Student: The target is a putative addiction module antidote protein from Pseudomonadota.

Target sequence: MNATKKYGVKSWDLANFLYSERLIQGYLAEALKASIEDNNPSLFIDALSTAARAYGMHNLAEATGLDRAGLYRALRSGSKPQFATIIKIAHALKVDLTSLAG

Starting binder: SPEREMATLMSAFAIHRAVHRRRPDVLRITVKEVDPFDPTAPRSTLILEVETASGTYTYEADIRRDGESVSVDLRELQ

The predicted pose of the binder on its target:
Amino acid sequence: MNATKKYGVKSWDLANFLYSERLIQGYLAEALKASIEDNNPSLFIDALSTAARAYGMHNLAEATGLDRAGLYRALRSGSKPQFATIIKIAHALKVDLTSLAG
Amino acid sequence: SPEREMATLMSAFAIHRAVHRRRPDVLRITVKEVDPFDPTAPRSTLILEVETASGTYTYEADIRRDGESVSVDLRELQ
Repeated sequence: MNATKKYGVKSWDLANFLYSERLIQGYLAEALKASIEDNNPSLFIDALSTAARAYGMHNLAEATGLDRAGLYRALRSGSKPQFATIIKIAHALKVDLTSLAG
Repeated sequence: SPEREMATLMSAFAIHRAVHRRRPDVLRITVKEVDPFDPTAPRSTLILEVETASGTYTYEADIRRDGESVSVDLRELQ
């Protein structure tokens, strides 16, 4: 019974659900919609953080030109990254922010 | 299967949204499966380890699926 004492037989990062660009893009689209509905922009920043881990923080740092520590600080919860930083990250993740007008 | 992938995506997002509401300083969510997770089941239970700026917390997540809607209730464990 030792495995169930440790809360299960398998553990994995939630970001591992997002194993493709399409899944990353869908996740961020849902997060942006929800952040608007909830009037809660930090939800989108946190979703970017989850997507960044799925994409690979090293790969994203390379694509954005940010060092890895700077990227992590920009995406930590409660962070207030500049909008330009958010756009740079979203662009590297290939999220189309221009098609969300309703 | 595309249906299963979409269900997985929606569950992942619903988990993140629920955790964020409870712990806005969340940094990482680690899922611990007590039983194999089926994202298409009408109800599932997961254990979450939630890493935050202020510490690490453990939750039981009760995931409910009603058609296309996914909702998550969290209960903090000691």

Tutor: All structures and outcomes here are computed predictions, not measurements, and real binding may differ.

Student: What does F13->Y do in the binder's first helix?

Tutor: It brings a predicted loss. Both rings lie against the target's Y27, E30, A31 and A34, so the contacts don't explain it. Perhaps the added hydroxyl is costly to bury.

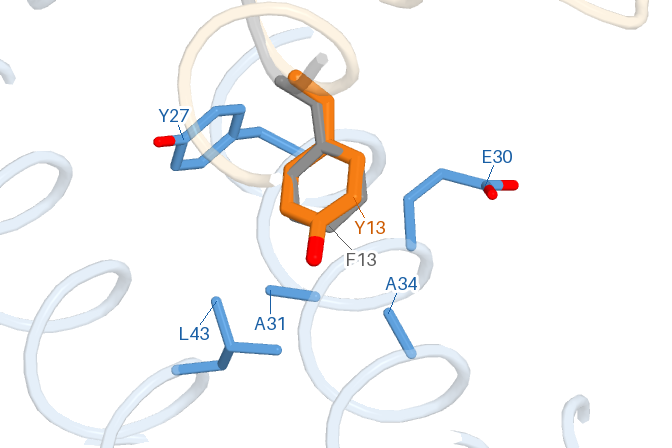
F13->Y near target Y27, E30, A31 and A34, with the old side chain gray, the new orange and target residues blue. Only one of the repeated predictions is pictured each time, with dashes for its possible hydrogen bonds; a bond that most other predictions lack is treated as absent in the text.

Student: And R28->L, on the binder's first strand?

Tutor: A predicted gain, making this candidate the template, the design that later replacements build on. Arginine forms a salt bridge with target D13 but sits near positive target R53. Leucine only grazes both, so relieving the repulsion may outweigh losing the bridge.

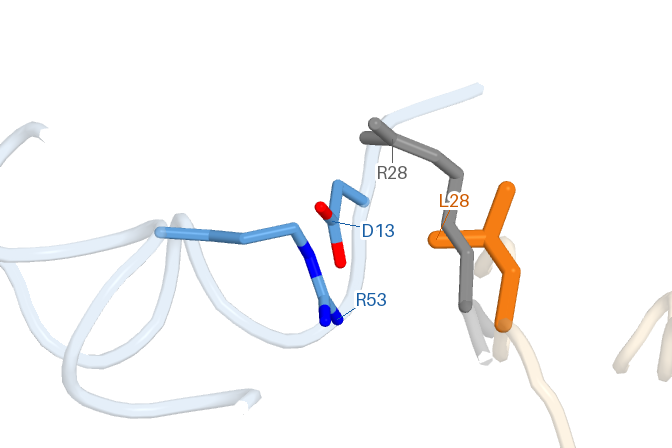
R28->L beside target D13 and R53.

Student: What about E5->Q, F13->M and R17->E together in the helix?

Tutor: The candidate scores far below the template. It cannot be placed reliably on the target, so its contacts are unknown. Previously, binder E5 paired with target R22, and binder F13 rested against a target helix. Reversing binder R17's charge near target E37 and D38 could cause repulsion, but no replacement can be blamed alone.

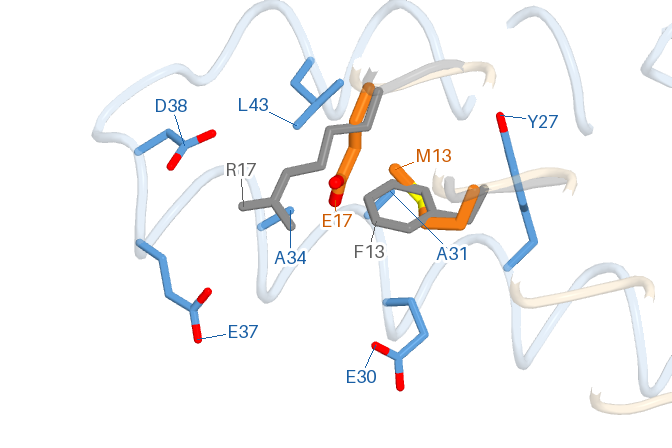
F13->M and R17->E with target Y27, E30, E37 and D38.

Student: How does I29->P fare in the first strand?

Tutor: The predicted loss is large. Isoleucine nestles against target L14, and their backbones share a hydrogen bond. Proline holds no lasting contact, and the binder shifts. Lacking an amide hydrogen, it probably disrupts the backbone pairing.

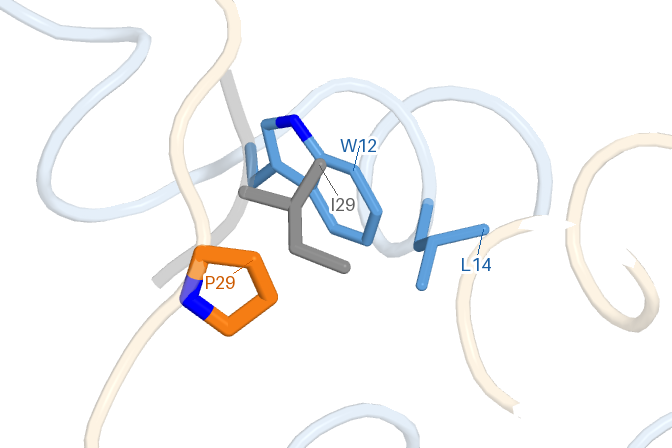
I29->P near target W12 and L14.

Student: Suppose A12->L and R21->D in the helix accompany I29->G.

Tutor: The predicted effect is strongly negative. Leucine at binder position 12 keeps target F17 and trades target Y27 for L14. Aspartate puts a like charge near target D38, which arginine had brushed. Glycine loses both the backbone bond and the packing with target L14. Any of these could contribute.

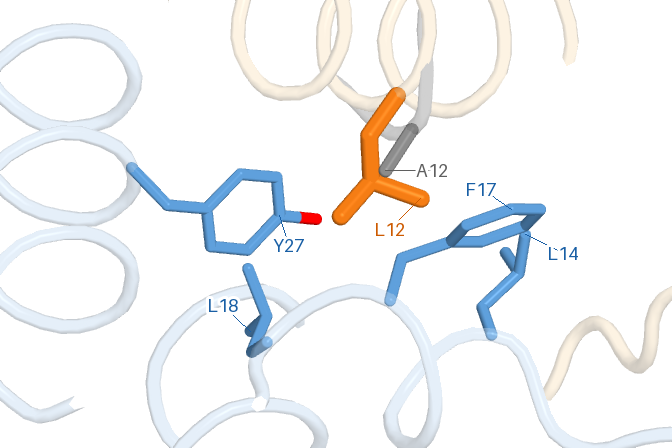
A12->L among target L14, F17, L18 and Y27.

Student: What happens with L28->F in the strand?

Tutor: It scores about level with the template, so leucine stays. The ring leans on target D13 and R53, which leucine hardly reaches, while binder T30 loses contact with target W12. Removing the positive charge here seems to matter more than adding packing.

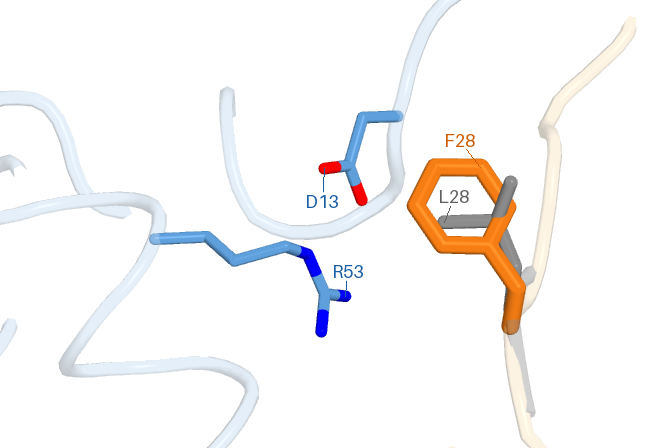
L28->F beside target D13 and R53.

Student: And F13->N, back in the helix?

Tutor: That scores below the template. Asparagine keeps target Y27 and E30 but loses A31 and A34. Together with the tyrosine result, this suggests that the patch prefers a large, wholly nonpolar side chain.

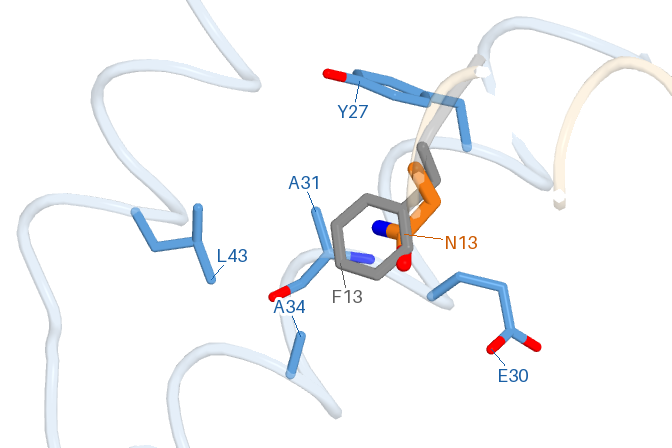
F13->N facing target Y27, E30, A31 and A34.

Student: What does I29->R give?

Tutor: A predicted loss. Arginine only skims target W12 and D13, giving up isoleucine's backbone bond and packing with target L14. Binder I15 loses that leucine too. Arginine has the amide hydrogen that proline lacks, so a hydrophobic side chain probably helps hold this strand in place.

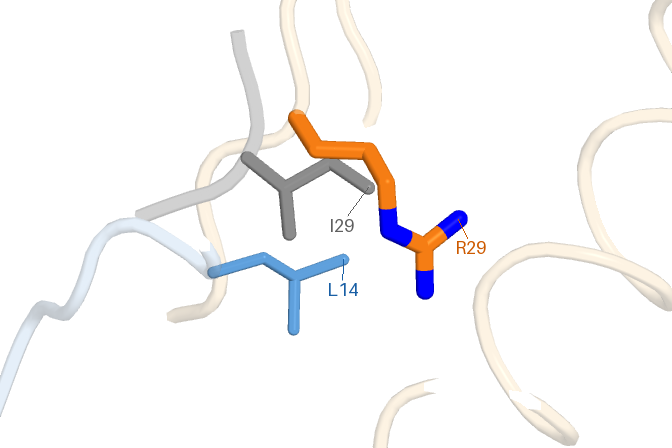
I29->R next to target L14.

Student: How about H16->F in the helix?

Tutor: The predicted gain is large, and this becomes the template. Histidine hydrogen-bonds to target Y27 and lies against it and target D46. Phenylalanine gives up the bond, keeps both neighbours and adds target L43 and A47. Filling this largely nonpolar site apparently outweighs that bond and the one lost between binder H20 and target S42.

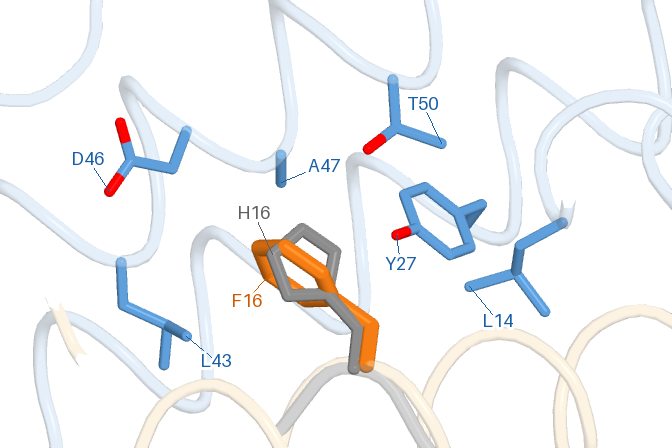
H16->F among target Y27, L43, D46 and A47.

Student: And Q78->H, at the binder's C-terminus?

Tutor: The predicted effect is roughly neutral, and glutamine stays. Neither residue keeps in contact with the target, which probably explains it.

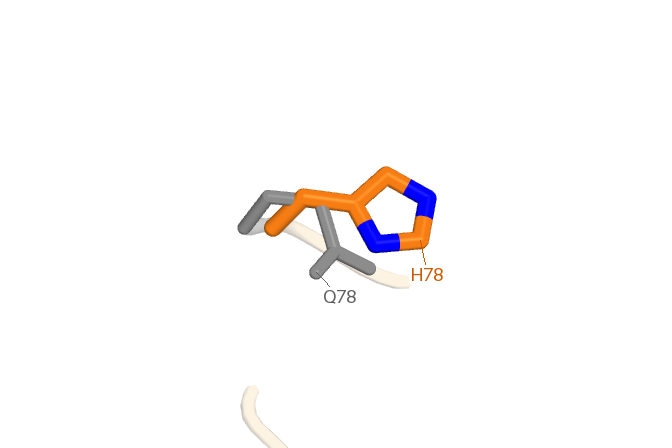
Q78->H, with no target residue near enough to draw.

Student: What if the helix takes L9->R and F13->Y, and the strand K32->D?

Tutor: That gives a large predicted loss. Arginine keeps leucine's contacts with target L23 and G26, adding target Y27, a hydrogen bond to the G26 backbone and a salt bridge with E30. However, tyrosine loses target A34, and aspartate keeps lysine's bond to target S11 but loses target T4. Binder E5, M10 and R17 also shed packing contacts. Tyrosine is unfavorable alone, though its share here is unknown.

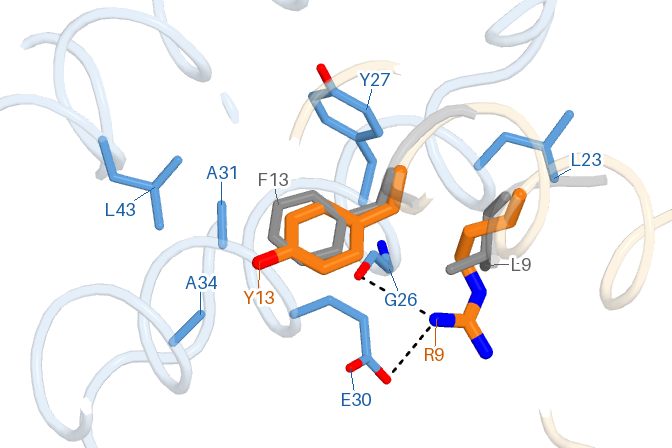
L9->R and F13->Y along target L23, G26, Y27, E30 and A34.

Student: What about E5->A, early in the helix?

Tutor: Its predicted effect is negative. Glutamate forms a salt bridge with target R22 and rests on target L23, whereas alanine scarcely reaches target Y19 and L23. The lost charge and length may both matter.

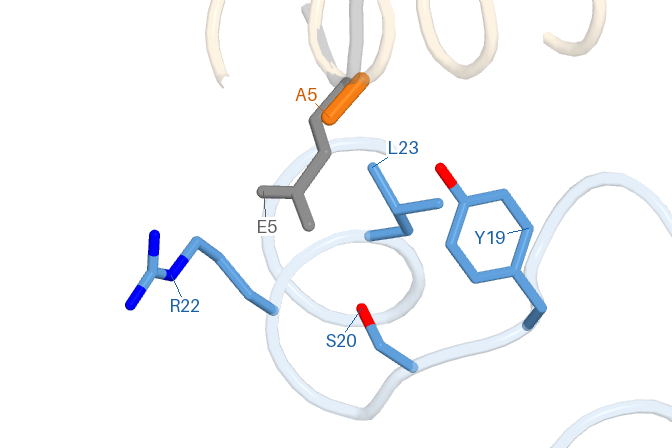
E5->A near target Y19, R22 and L23.

Student: How do K32->Q and E33->M in the first strand fare with I47->A in the second?

Tutor: They score about even with the template, which is kept. Glutamine loses lysine's contact with target T4 and bond to target S11, and alanine loses target Y7. Methionine preserves the backbone bond with target K10 and lies against target W12, where glutamate made a hydrogen bond. The lost contacts may be minor, or offset by the new packing.

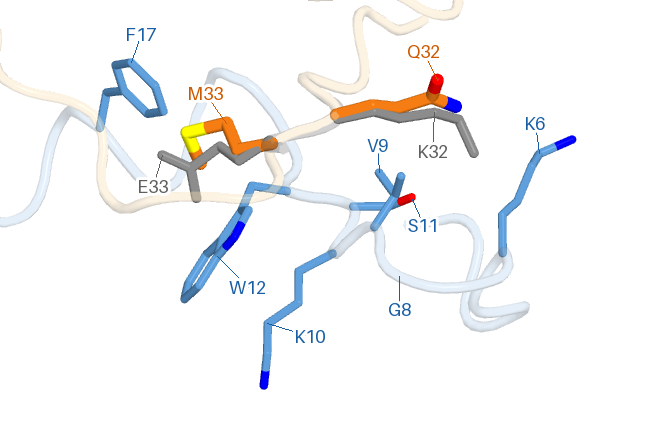
K32->Q and E33->M beside target V9, K10, S11 and W12.

Student: And T8->S in the helix?

Tutor: Essentially no predicted change, so threonine remains. Packing against target F17 gives way to a hydrogen bond with its backbone, and binder E5 picks up target Y19. It looks like an even trade.

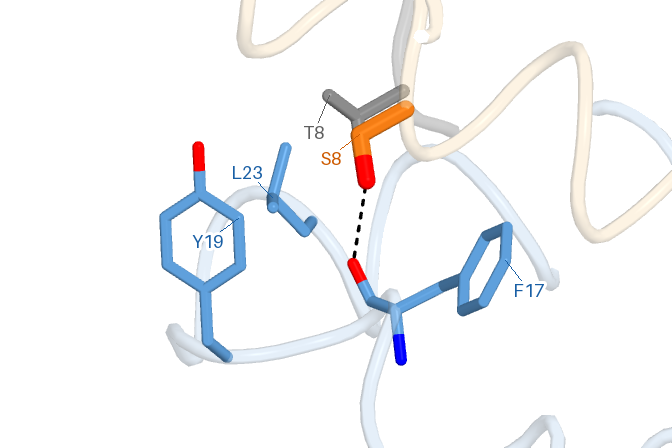
T8->S near target F17, Y19 and L23.

Student: What comes of combining F16->Y, R17->M and E33->W?

Tutor: The candidate roughly ties with the template and is not carried forward. Tyrosine keeps target Y27, D46 and A47, exchanging packing against target L43 for hydrogen bonds to the L43 and A47 backbones. Methionine keeps target A34 and adds L43, while the salt bridge with target D38 passes to binder R21. Tryptophan retains the backbone bond to target K10 and rests against K10 and W12. The helix loses some contact with target L23 and A34, so opposing effects may cancel.

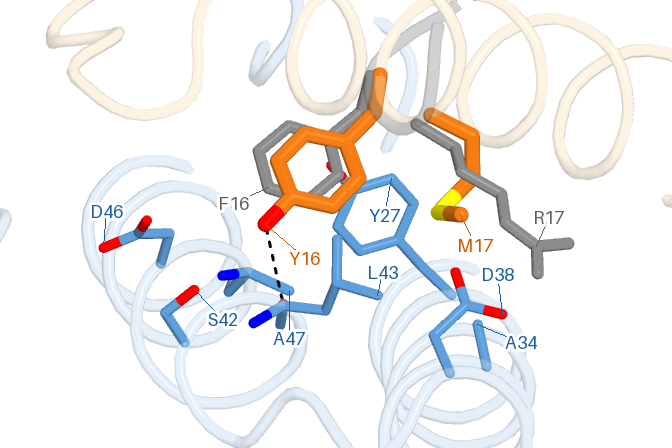
F16->Y and R17->M with target Y27, A34, D38, L43 and A47.

Student: What about L9->M and R17->L in the helix, with L27->E in the first strand?

Tutor: The predicted effect is positive, and all three enter the template. Methionine keeps target L23 and G26 and extends to Y27 and E30. Leucine at binder position 17 only grazes target A34 and L43, and binder R21 again takes over the bridge to target D38. Binder position 27 stays at the fringe of target R53 and S77. Elsewhere, binder A12 gains target L14, while binder F13 loses target A34. Methionine's broader packing is a plausible cause, but no candidate isolates it.

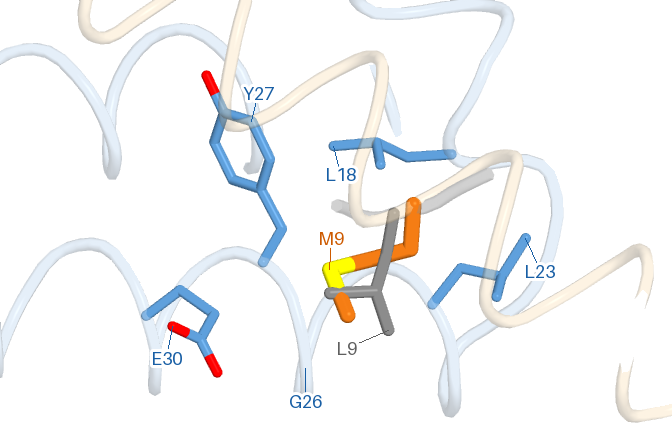
L9->M against target L23, G26, Y27 and E30.

Student: Which design comes out best overall?

Tutor: That last candidate, carrying L9->M, H16->F, R17->L, L27->E and R28->L. It scores far above the starting binder, and its interface is predicted with confidence.

Final binder: SPEREMATMMSAFAIFLAVHRRRPDVELITVKEVDPFDPTAPRSTLILEVETASGTYTYEADIRRDGESVSVDLRELQ

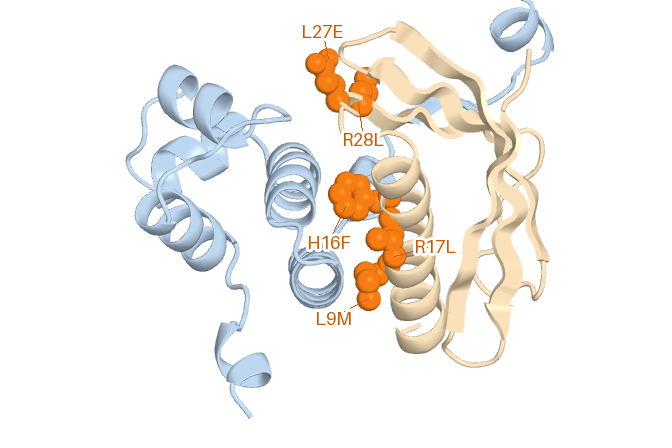
The final complex, with the target pale blue, the binder pale orange and side chains that differ from the start as orange spheres.

Student: So what does this target want from a binder?

Tutor: The predictions favor a nonpolar helix face beside a strand that pairs with the target's backbone. On the helix, they favor phenylalanine at binder position 16, against target Y27, L43, D46 and A47, and at 13, against target Y27, E30 and A31. Binder M9 and A12 extend that face, though neither is tested alone. At its edges, glutamate is preferred to alanine at binder position 5, and binder R21 complements target D38.

On the strand, binder I29, V31 and E33 make backbone bonds with target L14, W12 and K10, respectively. The predictions favor hydrophobic isoleucine at 29 and an uncharged leucine or phenylalanine at 28, while the side chain at 33 appears freer to vary.

They disfavor tyrosine or asparagine at binder position 13, proline or arginine at 29, and probably like charges facing target R53 or D38. Extra contacts alone do not guarantee a predicted gain.